Mutating a minibinder against phosphonoacetaldehyde reductase

The binder covers a mostly helical surface of phosphonoacetaldehyde reductase from the Terrabacteria group. Aliphatic and aromatic side chains form a hydrophobic patch there, bordered by histidines, glutamates and the N-terminal loop. Everything said here about structure and binding comes from computational prediction, not measurement.

Target sequence: MKVSYLAGQAINITATTAPHAMSYKLTSLTGIAHGHAVSVTLPYVYKYMLEIAKKSEDKELKQTFVNLAKIFETSETKLFEVILNIFNEFELEKPTVTEDQLIELINDVNEERLQNNPVLLDKEAIEEIYRSALIVKK

Starting binder, 73 residues: SIEKMRQAQDILIDAAFEGTPVDEVKRQLSDLLKDFNKADRELLKRKLQIVQAFAGGLTPEEAQEIEDYIENN

Folding the sequences together gives this model.
Amino acid sequence: MKVSYLAGQAINITATTAPHAMSYKLTSLTGIAHGHAVSVTLPYVYKYMLEIAKKSEDKELKQTFVNLAKIFETSETKLFEVILNIFNEFELEKPTVTEDQLIELINDVNEERLQNNPVLLDKEAIEEIYRSALIVKK
Amino acid sequence: SIEKMRQAQDILIDAAFEGTPVDEVKRQLSDLLKDFNKADRELLKRKLQIVQAFAGGLTPEEAQEIEDYIENN
Repeated sequence: MKVSYLAGQAINITATTAPHAMSYKLTSLTGIAHGHAVSVTLPYVYKYMLEIAKKSEDKELKQTFVNLAKIFETSETKLFEVILNIFNEFELEKPTVTEDQLIELINDVNEERLQNNPVLLDKEAIEEIYRSALIVKK
Repeated sequence: SIEKMRQAQDILIDAAFEGTPVDEVKRQLSDLLKDFNKADRELLKRKLQIVQAFAGGLTPEEAQEIEDYIENN
């Protein structure tokens, strides 16, 4: 089956640029490649949005995640593990940052790049996602 | 090798988010793919499929063309 063709037809299902928006400063601070930065954040952006959708009464939002998981022939909950395993399988390490660097990361995320995201990503959401994706040393 | 997979992944992620022309993606992947076995190629195609589901820089036809290139080159 040509999963990429089906995935491409669902491009706007989540309409998120958040992993891309969150990668710029991370690359600058840690020196990792931009694709590596996106890879470590994308699973946790997905997870955060799914948790919000589960609590929401917005049927269209819930259906977005059902449709996305259907493309990969799995459930919304299992899709997180699929994404994580695909990007972890070649030993992508979580980058390490300090608490001060984490503050810089959170403050650097451009709100304009997040406007199309189907779930509100405020600074608390961004912090939660980064703390899940990174090793934060004290 | 792990390093070549990381490089190929970076190329595909940038293409999916920024819309790199397919001929340029092929050019960037060409030397990397020489060292890829069947399992590496399947993994790389799956990475593209996942990122493409979130990103809108490639059309379905462009993504399929890249997958075919990964499989056959």

The binder meets this surface through helices 1 and 3, while helix 4 reaches the N-terminal loop. Each mutant is made from, and compared with, the best design so far, called the reference.

1. E18L+I50A+A53G, compared with the starting binder, produces looser predicted binding. In the reference, helix 3 sets Ile50 against target Phe72, Ile83, Ile86 and Phe87, and Ala53 against target Phe72, while Glu18 of helix 1 meets target His20. The mutant cannot be placed reliably. Lost hydrophobic bulk is a plausible cause, though no mutation is isolated.

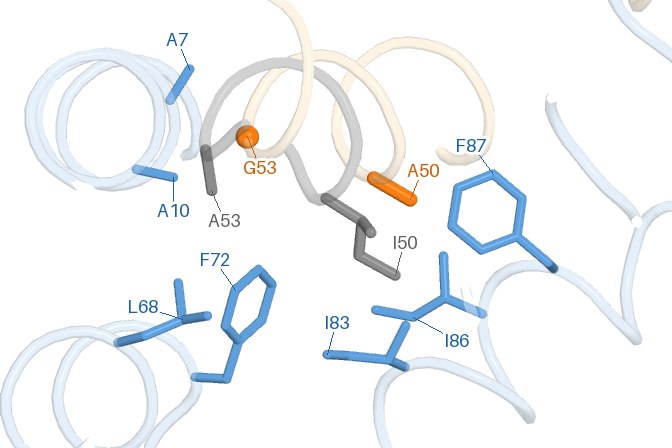
I50A and A53G near target Phe72, Ile83, Ile86 and Phe87, with old side chains gray, new ones orange and target residues blue. The close-ups each come from a single predicted structure, whose polar contacts are dashed; the discussion ignores those that don't recur across predictions.

2. If F54T is made, predicted binding is probably poorer. Phe54 in helix 3 contacts a pocket that includes target Leu42, Tyr46, Leu68 and Ile83. Threonine keeps target Tyr46 and gains a backbone hydrogen bond to target Thr16, but seems too short to reach the aliphatic residues.

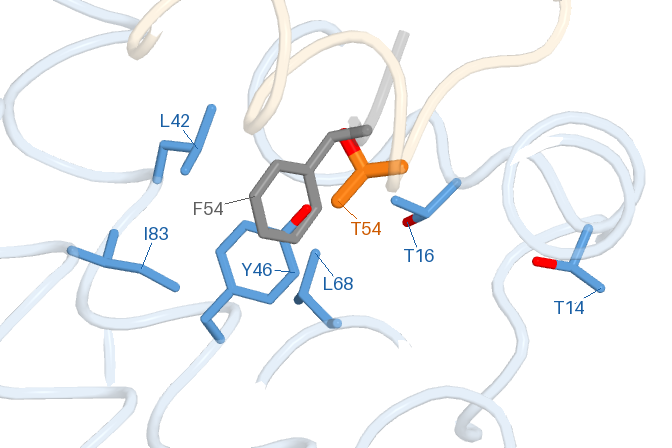
F54T among target Thr16, Leu42, Tyr46, Leu68 and Ile83.

3. Relative to the reference, D14F makes the modelled interaction weaker. Asp14 in helix 1 only grazes target His34, and the mutant has no dependable placement, so the contacts do not explain the loss.

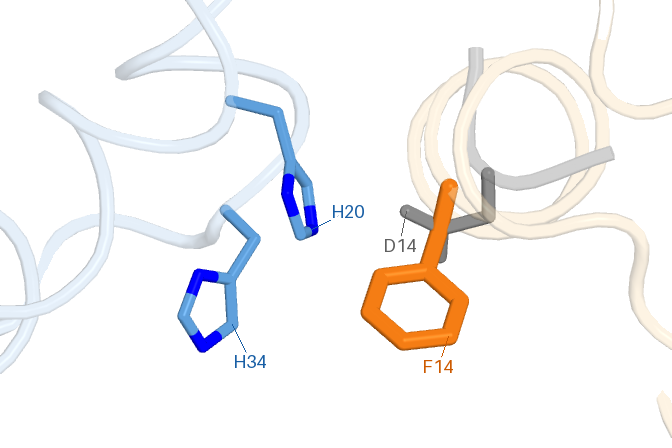
D14F beside target His20 and His34.

4. Q64D produces looser predicted binding than the reference. Gln64 in helix 4 brushes target Ser4, whereas the shorter, charged aspartate holds no lasting contact. So small a difference leaves the cause unclear.

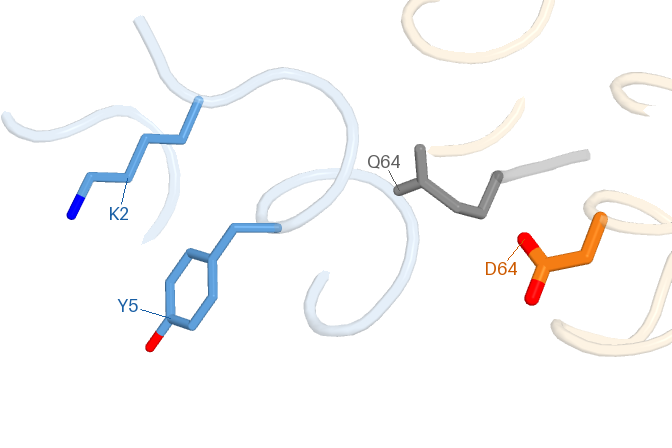
Q64D with target Lys2 and Tyr5.

5. With K45M, binding is expected to be far better, and this mutant becomes the reference. Neither side chain at this helix 3 position steadily touches the target. Elsewhere, binder Leu48 and Ala63 gain contacts with target Ser4, and binder Glu61 with target Tyr5. The benefit may be indirect, through how the binder settles against that loop.

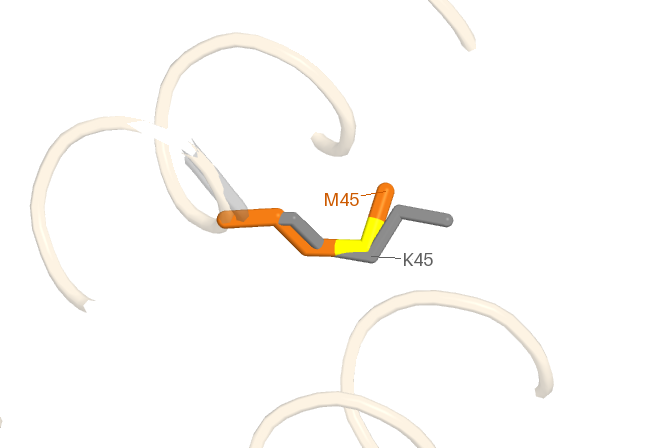
K45M, with no target residue near enough to draw.

6. Relative to the new reference, L43A+Q49M+Q64H makes the computed interaction far weaker. Binder Leu43 leaves target Glu89 and Phe90, position 49 leaves target Val3, Ser4 and Phe72, and position 64 loses hydrogen bonds to target Lys2 and Ser4. The binder shifts, and none of the replacements finds a stable partner. The blame cannot be divided among them.

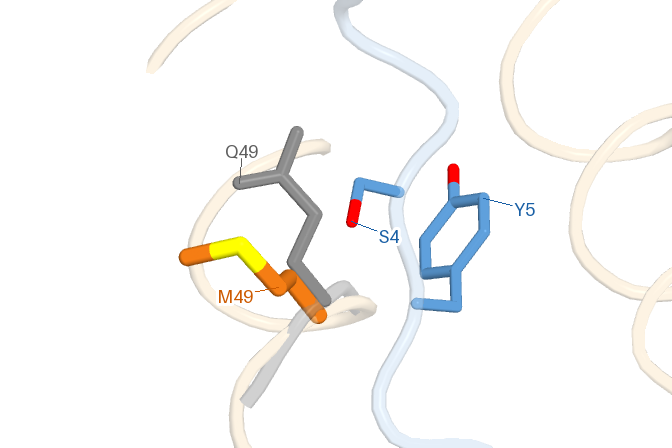
Q49M near target Ser4 and Tyr5, with the old binder overlaid on the new pose.

7. I13Q+P60Y produces much looser predicted binding. In helix 1, Gln13 keeps isoleucine's contacts with target Gly35 and Val38 and adds a hydrogen bond to target Ser39. In helix 4, Tyr60 trades target Gln9 for Ser4, while helix 3 loses contacts with that loop. Burying a polar amide could be costly, as could replacing a rigid proline.

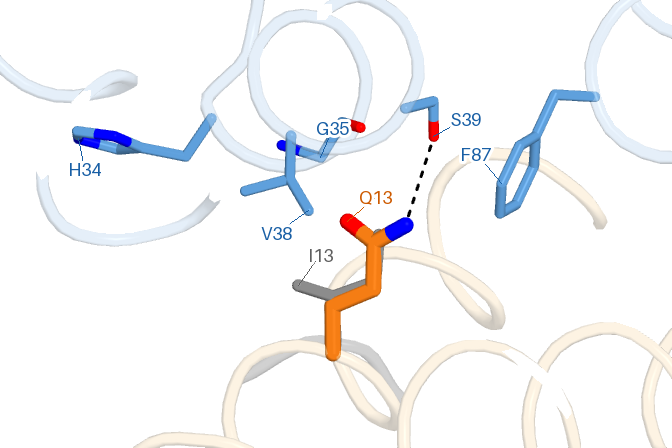
I13Q beside target Gly35, Val38 and Ser39.

8. If G56P is made, binding is predicted to be far poorer. Gly56, in the loop after helix 3, has no regular target partner, and proline merely skims target Ile11. The binder moves, taking its Ile2, Met5 and Leu43 off target Phe90. The loop may need a backbone shape that proline cannot adopt.

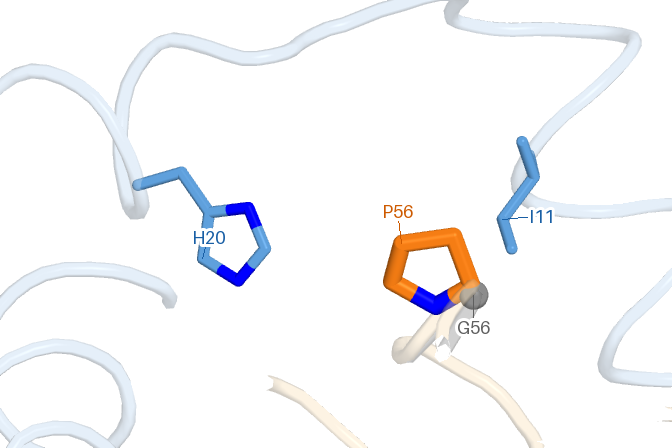
G56P near target Ile11 and His20, with the old binder overlaid on the new pose.

9. Q49V+Q52F+F54L, all in helix 3, makes the modelled interaction far weaker. Val49 exchanges target Val3 and Ser4 for Leu6, Phe52 loses glutamine's contact with target Gly8, and Leu54 exchanges target Tyr46 and Ile83 for Leu68. Binder Pro60 also leaves target Tyr5 and Gln9, suggesting a disturbed fit along the N-terminal loop.

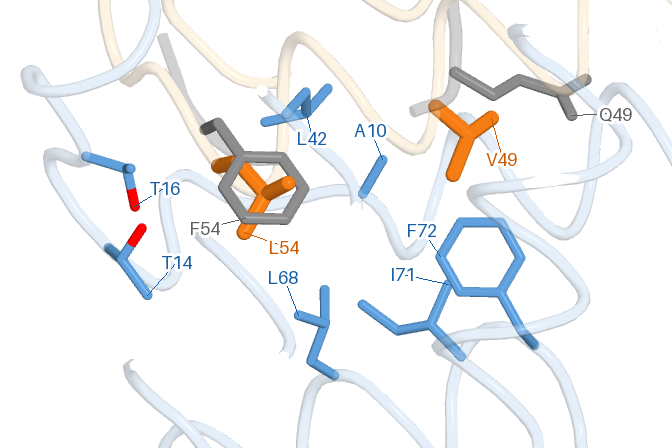
F54L and Q49V with target Thr16, Leu42, Leu68 and Phe72.

10. F17E+K47L+E67L produces tighter predicted binding and is carried forward as the reference. Where Phe17 in helix 1 rests on target His20, glutamate hydrogen-bonds to both His20 and His34. Leu47 in helix 3 gives up lysine's hydrogen bond to the target Ile86 backbone but lies against target Phe87 and Phe90. Leu67 in helix 4 loses glutamate's contacts with target Lys2 and Ser4. The first two changes look chemically well matched, although neither is tested alone.

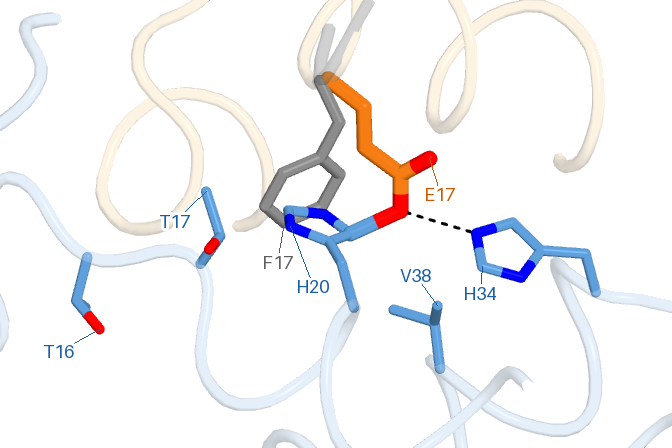
F17E beside target His20, His34 and Val38.

11. With I13L+L47G, binding is expected to be far poorer. Binder Leu13 keeps target Val38 but moves from Gly35 to His34. Binder Gly47 loses target Phe87 and Phe90 and hardly reaches Ile86. Glycine both removes packing and tends to destabilize helices, making it the likelier culprit.

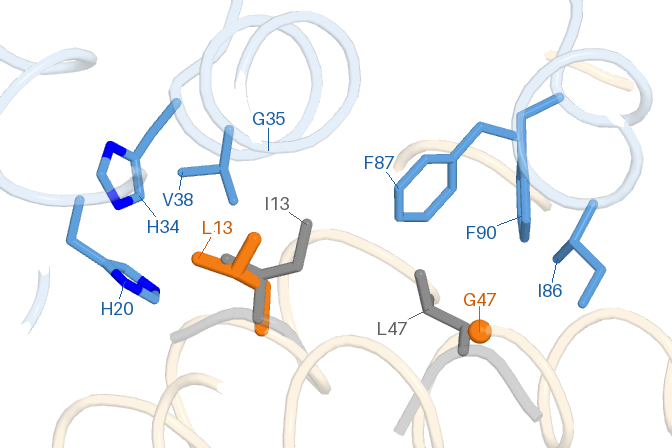
I13L and L47G with target His34, Val38, Phe87 and Phe90.

12. Relative to the reference, M5F+L43A+L47M makes the predicted interaction weaker. Phe5 in helix 1 keeps target Phe90 and adds Glu89, and binder Met47 retains leucine's partners. Binder Ala43 loses target Ile86 and Phe90, so reduced hydrophobic cover may be responsible.

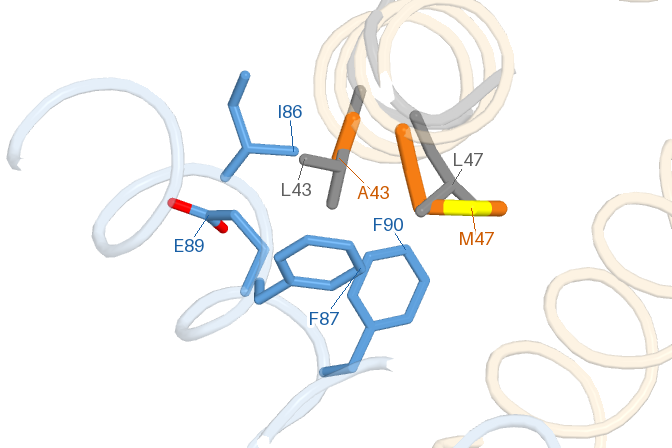
L43A and L47M against target Ile86, Phe87, Glu89 and Phe90.

13. L67Y produces equivalent predicted binding, and the reference stays. Binder Leu67 has no persistent contact here, while tyrosine reaches target Tyr5. This extra aromatic contact apparently adds little.

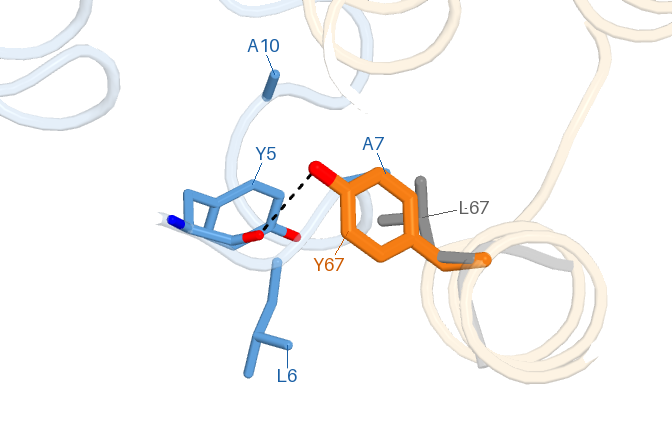
L67Y near target Tyr5, Leu6 and Ala7.

14. If Q9L+E17M is made, binding is expected to be comparable, so neither mutation is kept. Leu9 in helix 1 trades a hydrogen bond to target Ser39 for contact with Phe87. Binder Met17 loses the hydrogen bonds to the histidines but touches target His20, Tyr24, His34 and Val38. New packing may offset the lost polar bonds.

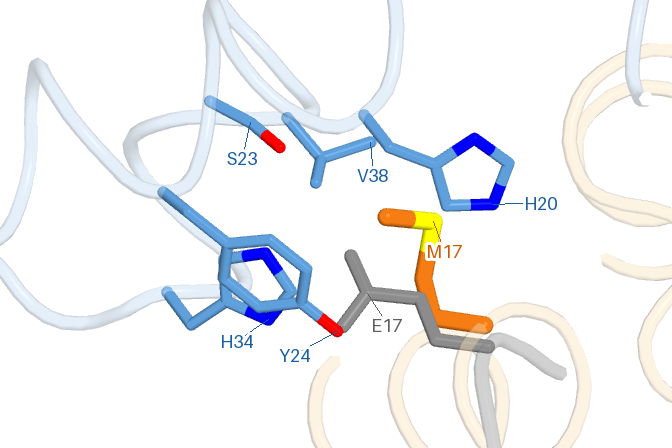
E17M among target His20, Tyr24, His34 and Val38.

15. R6Q+F54L makes the modelled interaction neither stronger nor weaker, leaving the reference unchanged. Gln6 in helix 1 keeps arginine's hydrogen bond to the target backbone at Phe90, but not at Glu91. Binder Leu54 holds target Leu42 and swaps Tyr46 and Met49 for Leu68. Leucine thus seems tolerable here, hinting that the other mutations matter in mutant 9.

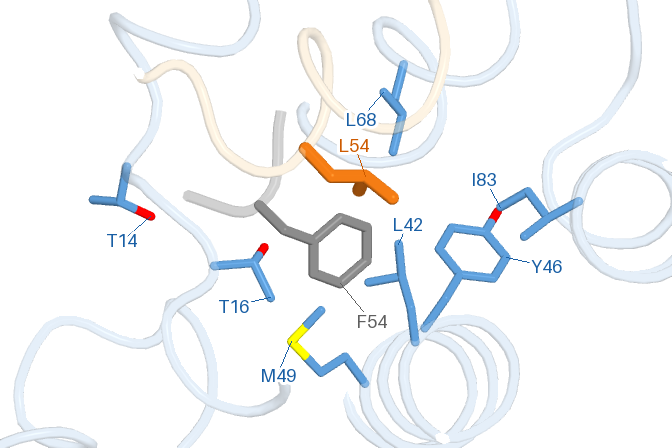
F54L among target Leu42, Tyr46, Met49 and Leu68.

16. Q64E produces equivalent computed binding and is not retained. Binder Gln64 hydrogen-bonds to the target Ser4 backbone, and glutamate bonds to target Gln9 instead. Aspartate's earlier loss may therefore reflect length more than charge, although the reference differs.

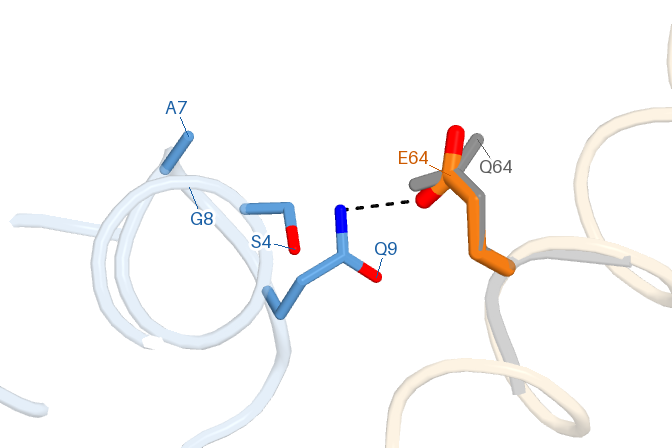
Q64E near target Ser4 and Gln9.

17. With Q9F+I50L, binding is predicted to be better, and this becomes the reference. Binder Phe9 gives up the hydrogen bond to target Ser39 and meets both Phe87 and Phe90. Binder Leu50 keeps target Leu42, Phe72 and Ile83, trading Ile86 and Phe87 for Leu68. Binder Arg46 also gains a hydrogen bond to the target Ile71 backbone. Together the mutations may fit the hydrophobic patch more closely.

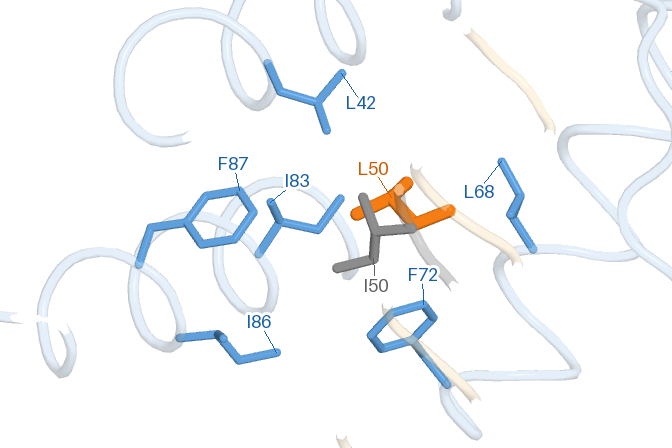
I50L among target Leu42, Leu68, Phe72 and Ile83.

18. Relative to that reference, R46E+P60R+Q64R makes the predicted interaction far weaker. Glu46 in helix 3 loses arginine's salt bridge with target Glu73 and hydrogen bond to Ile71, touching Ile86 instead. Binder Arg60 loses proline's contact with target Tyr5, and binder Arg64 loses the hydrogen bonds to target Val3 and Tyr5. The binder shifts, plausibly from both charge repulsion and a loosened hold on the loop.

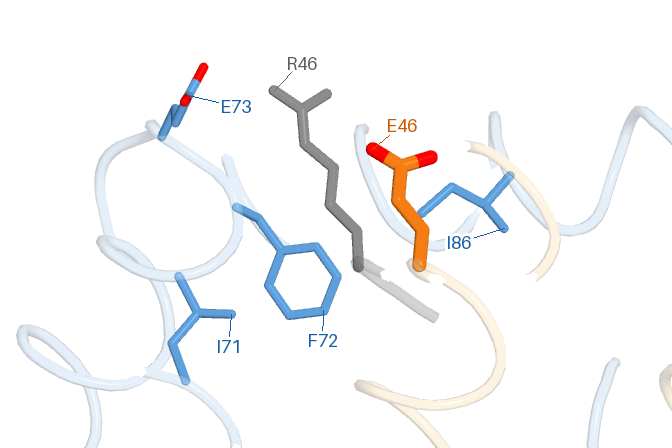
R46E with target Ile71, Phe72, Glu73 and Ile86.

19. Q52W+F54Y produces much looser predicted binding. Binder Trp52 leaves target Tyr5 for Val3, Ala7 and Ile11. Binder Tyr54 keeps target Leu42 and reaches Pro19, but loses Ile11, Val45 and Tyr46. The hydroxyl may suit this pocket poorly, or the bulky indole may displace the target loop.

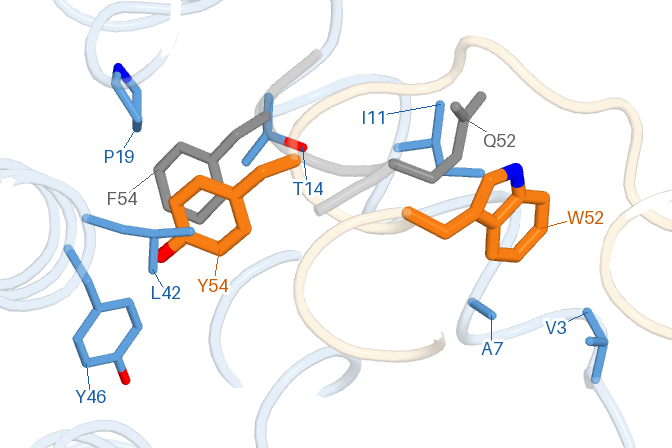
F54Y and Q52W with target Val3, Ile11, Pro19, Leu42 and Tyr46.

The best design overall is mutant 17, which carries Q9F+F17E+K45M+K47L+I50L+E67L. It is predicted to bind far better than the start, with a confidently modelled interface.

Final binder: SIEKMRQAFDILIDAAEEGTPVDEVKRQLSDLLKDFNKADRELLMRLLQLVQAFAGGLTPEEAQEILDYIENN

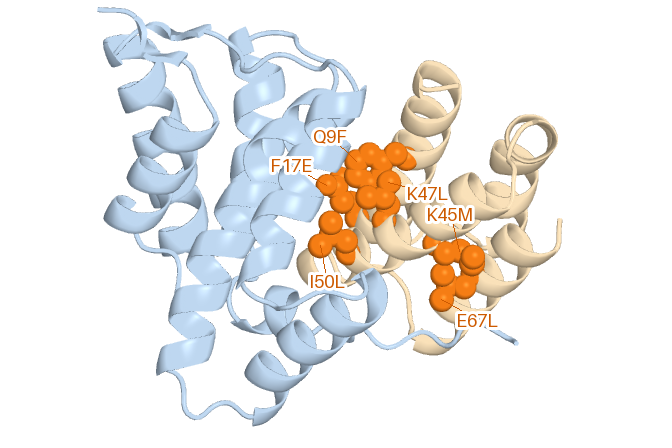
The final complex, with the target pale blue, the binder pale orange and side chains that differ from the start as orange spheres.

For this target, the predictions favor a hydrophobic center on binder helices 1 and 3. Phe9, Leu43 and Leu47 cover the target's Ile86, Phe87 and Phe90, and Ile13 sits on target Val38. Binder Leu50 and Phe54 fill the region around target Leu42, with leucine apparently acceptable at 54 too. Methionine at binder position 45 is the only gain isolated by a single mutation, although it touches target Val3 only in a later model.

Around that center, the favored designs match polar groups: binder Arg46 with target Glu73, binder Gln49 and Gln64 with the backbone of the N-terminal loop, and binder Glu17 with the histidines. There is some latitude, since binder Gln6, Met17, Glu64 and Tyr67 each appear in mutants with comparable predicted binding.

The predictions disfavor binder Pro56, Phe14, Asp64 and probably Thr54. With less certainty, because these mutations come in combinations, they also argue against shrinking binder positions 43, 47 or 50, making 13 polar, reversing the charge at 46, putting large aromatics at 52 or replacing Pro60.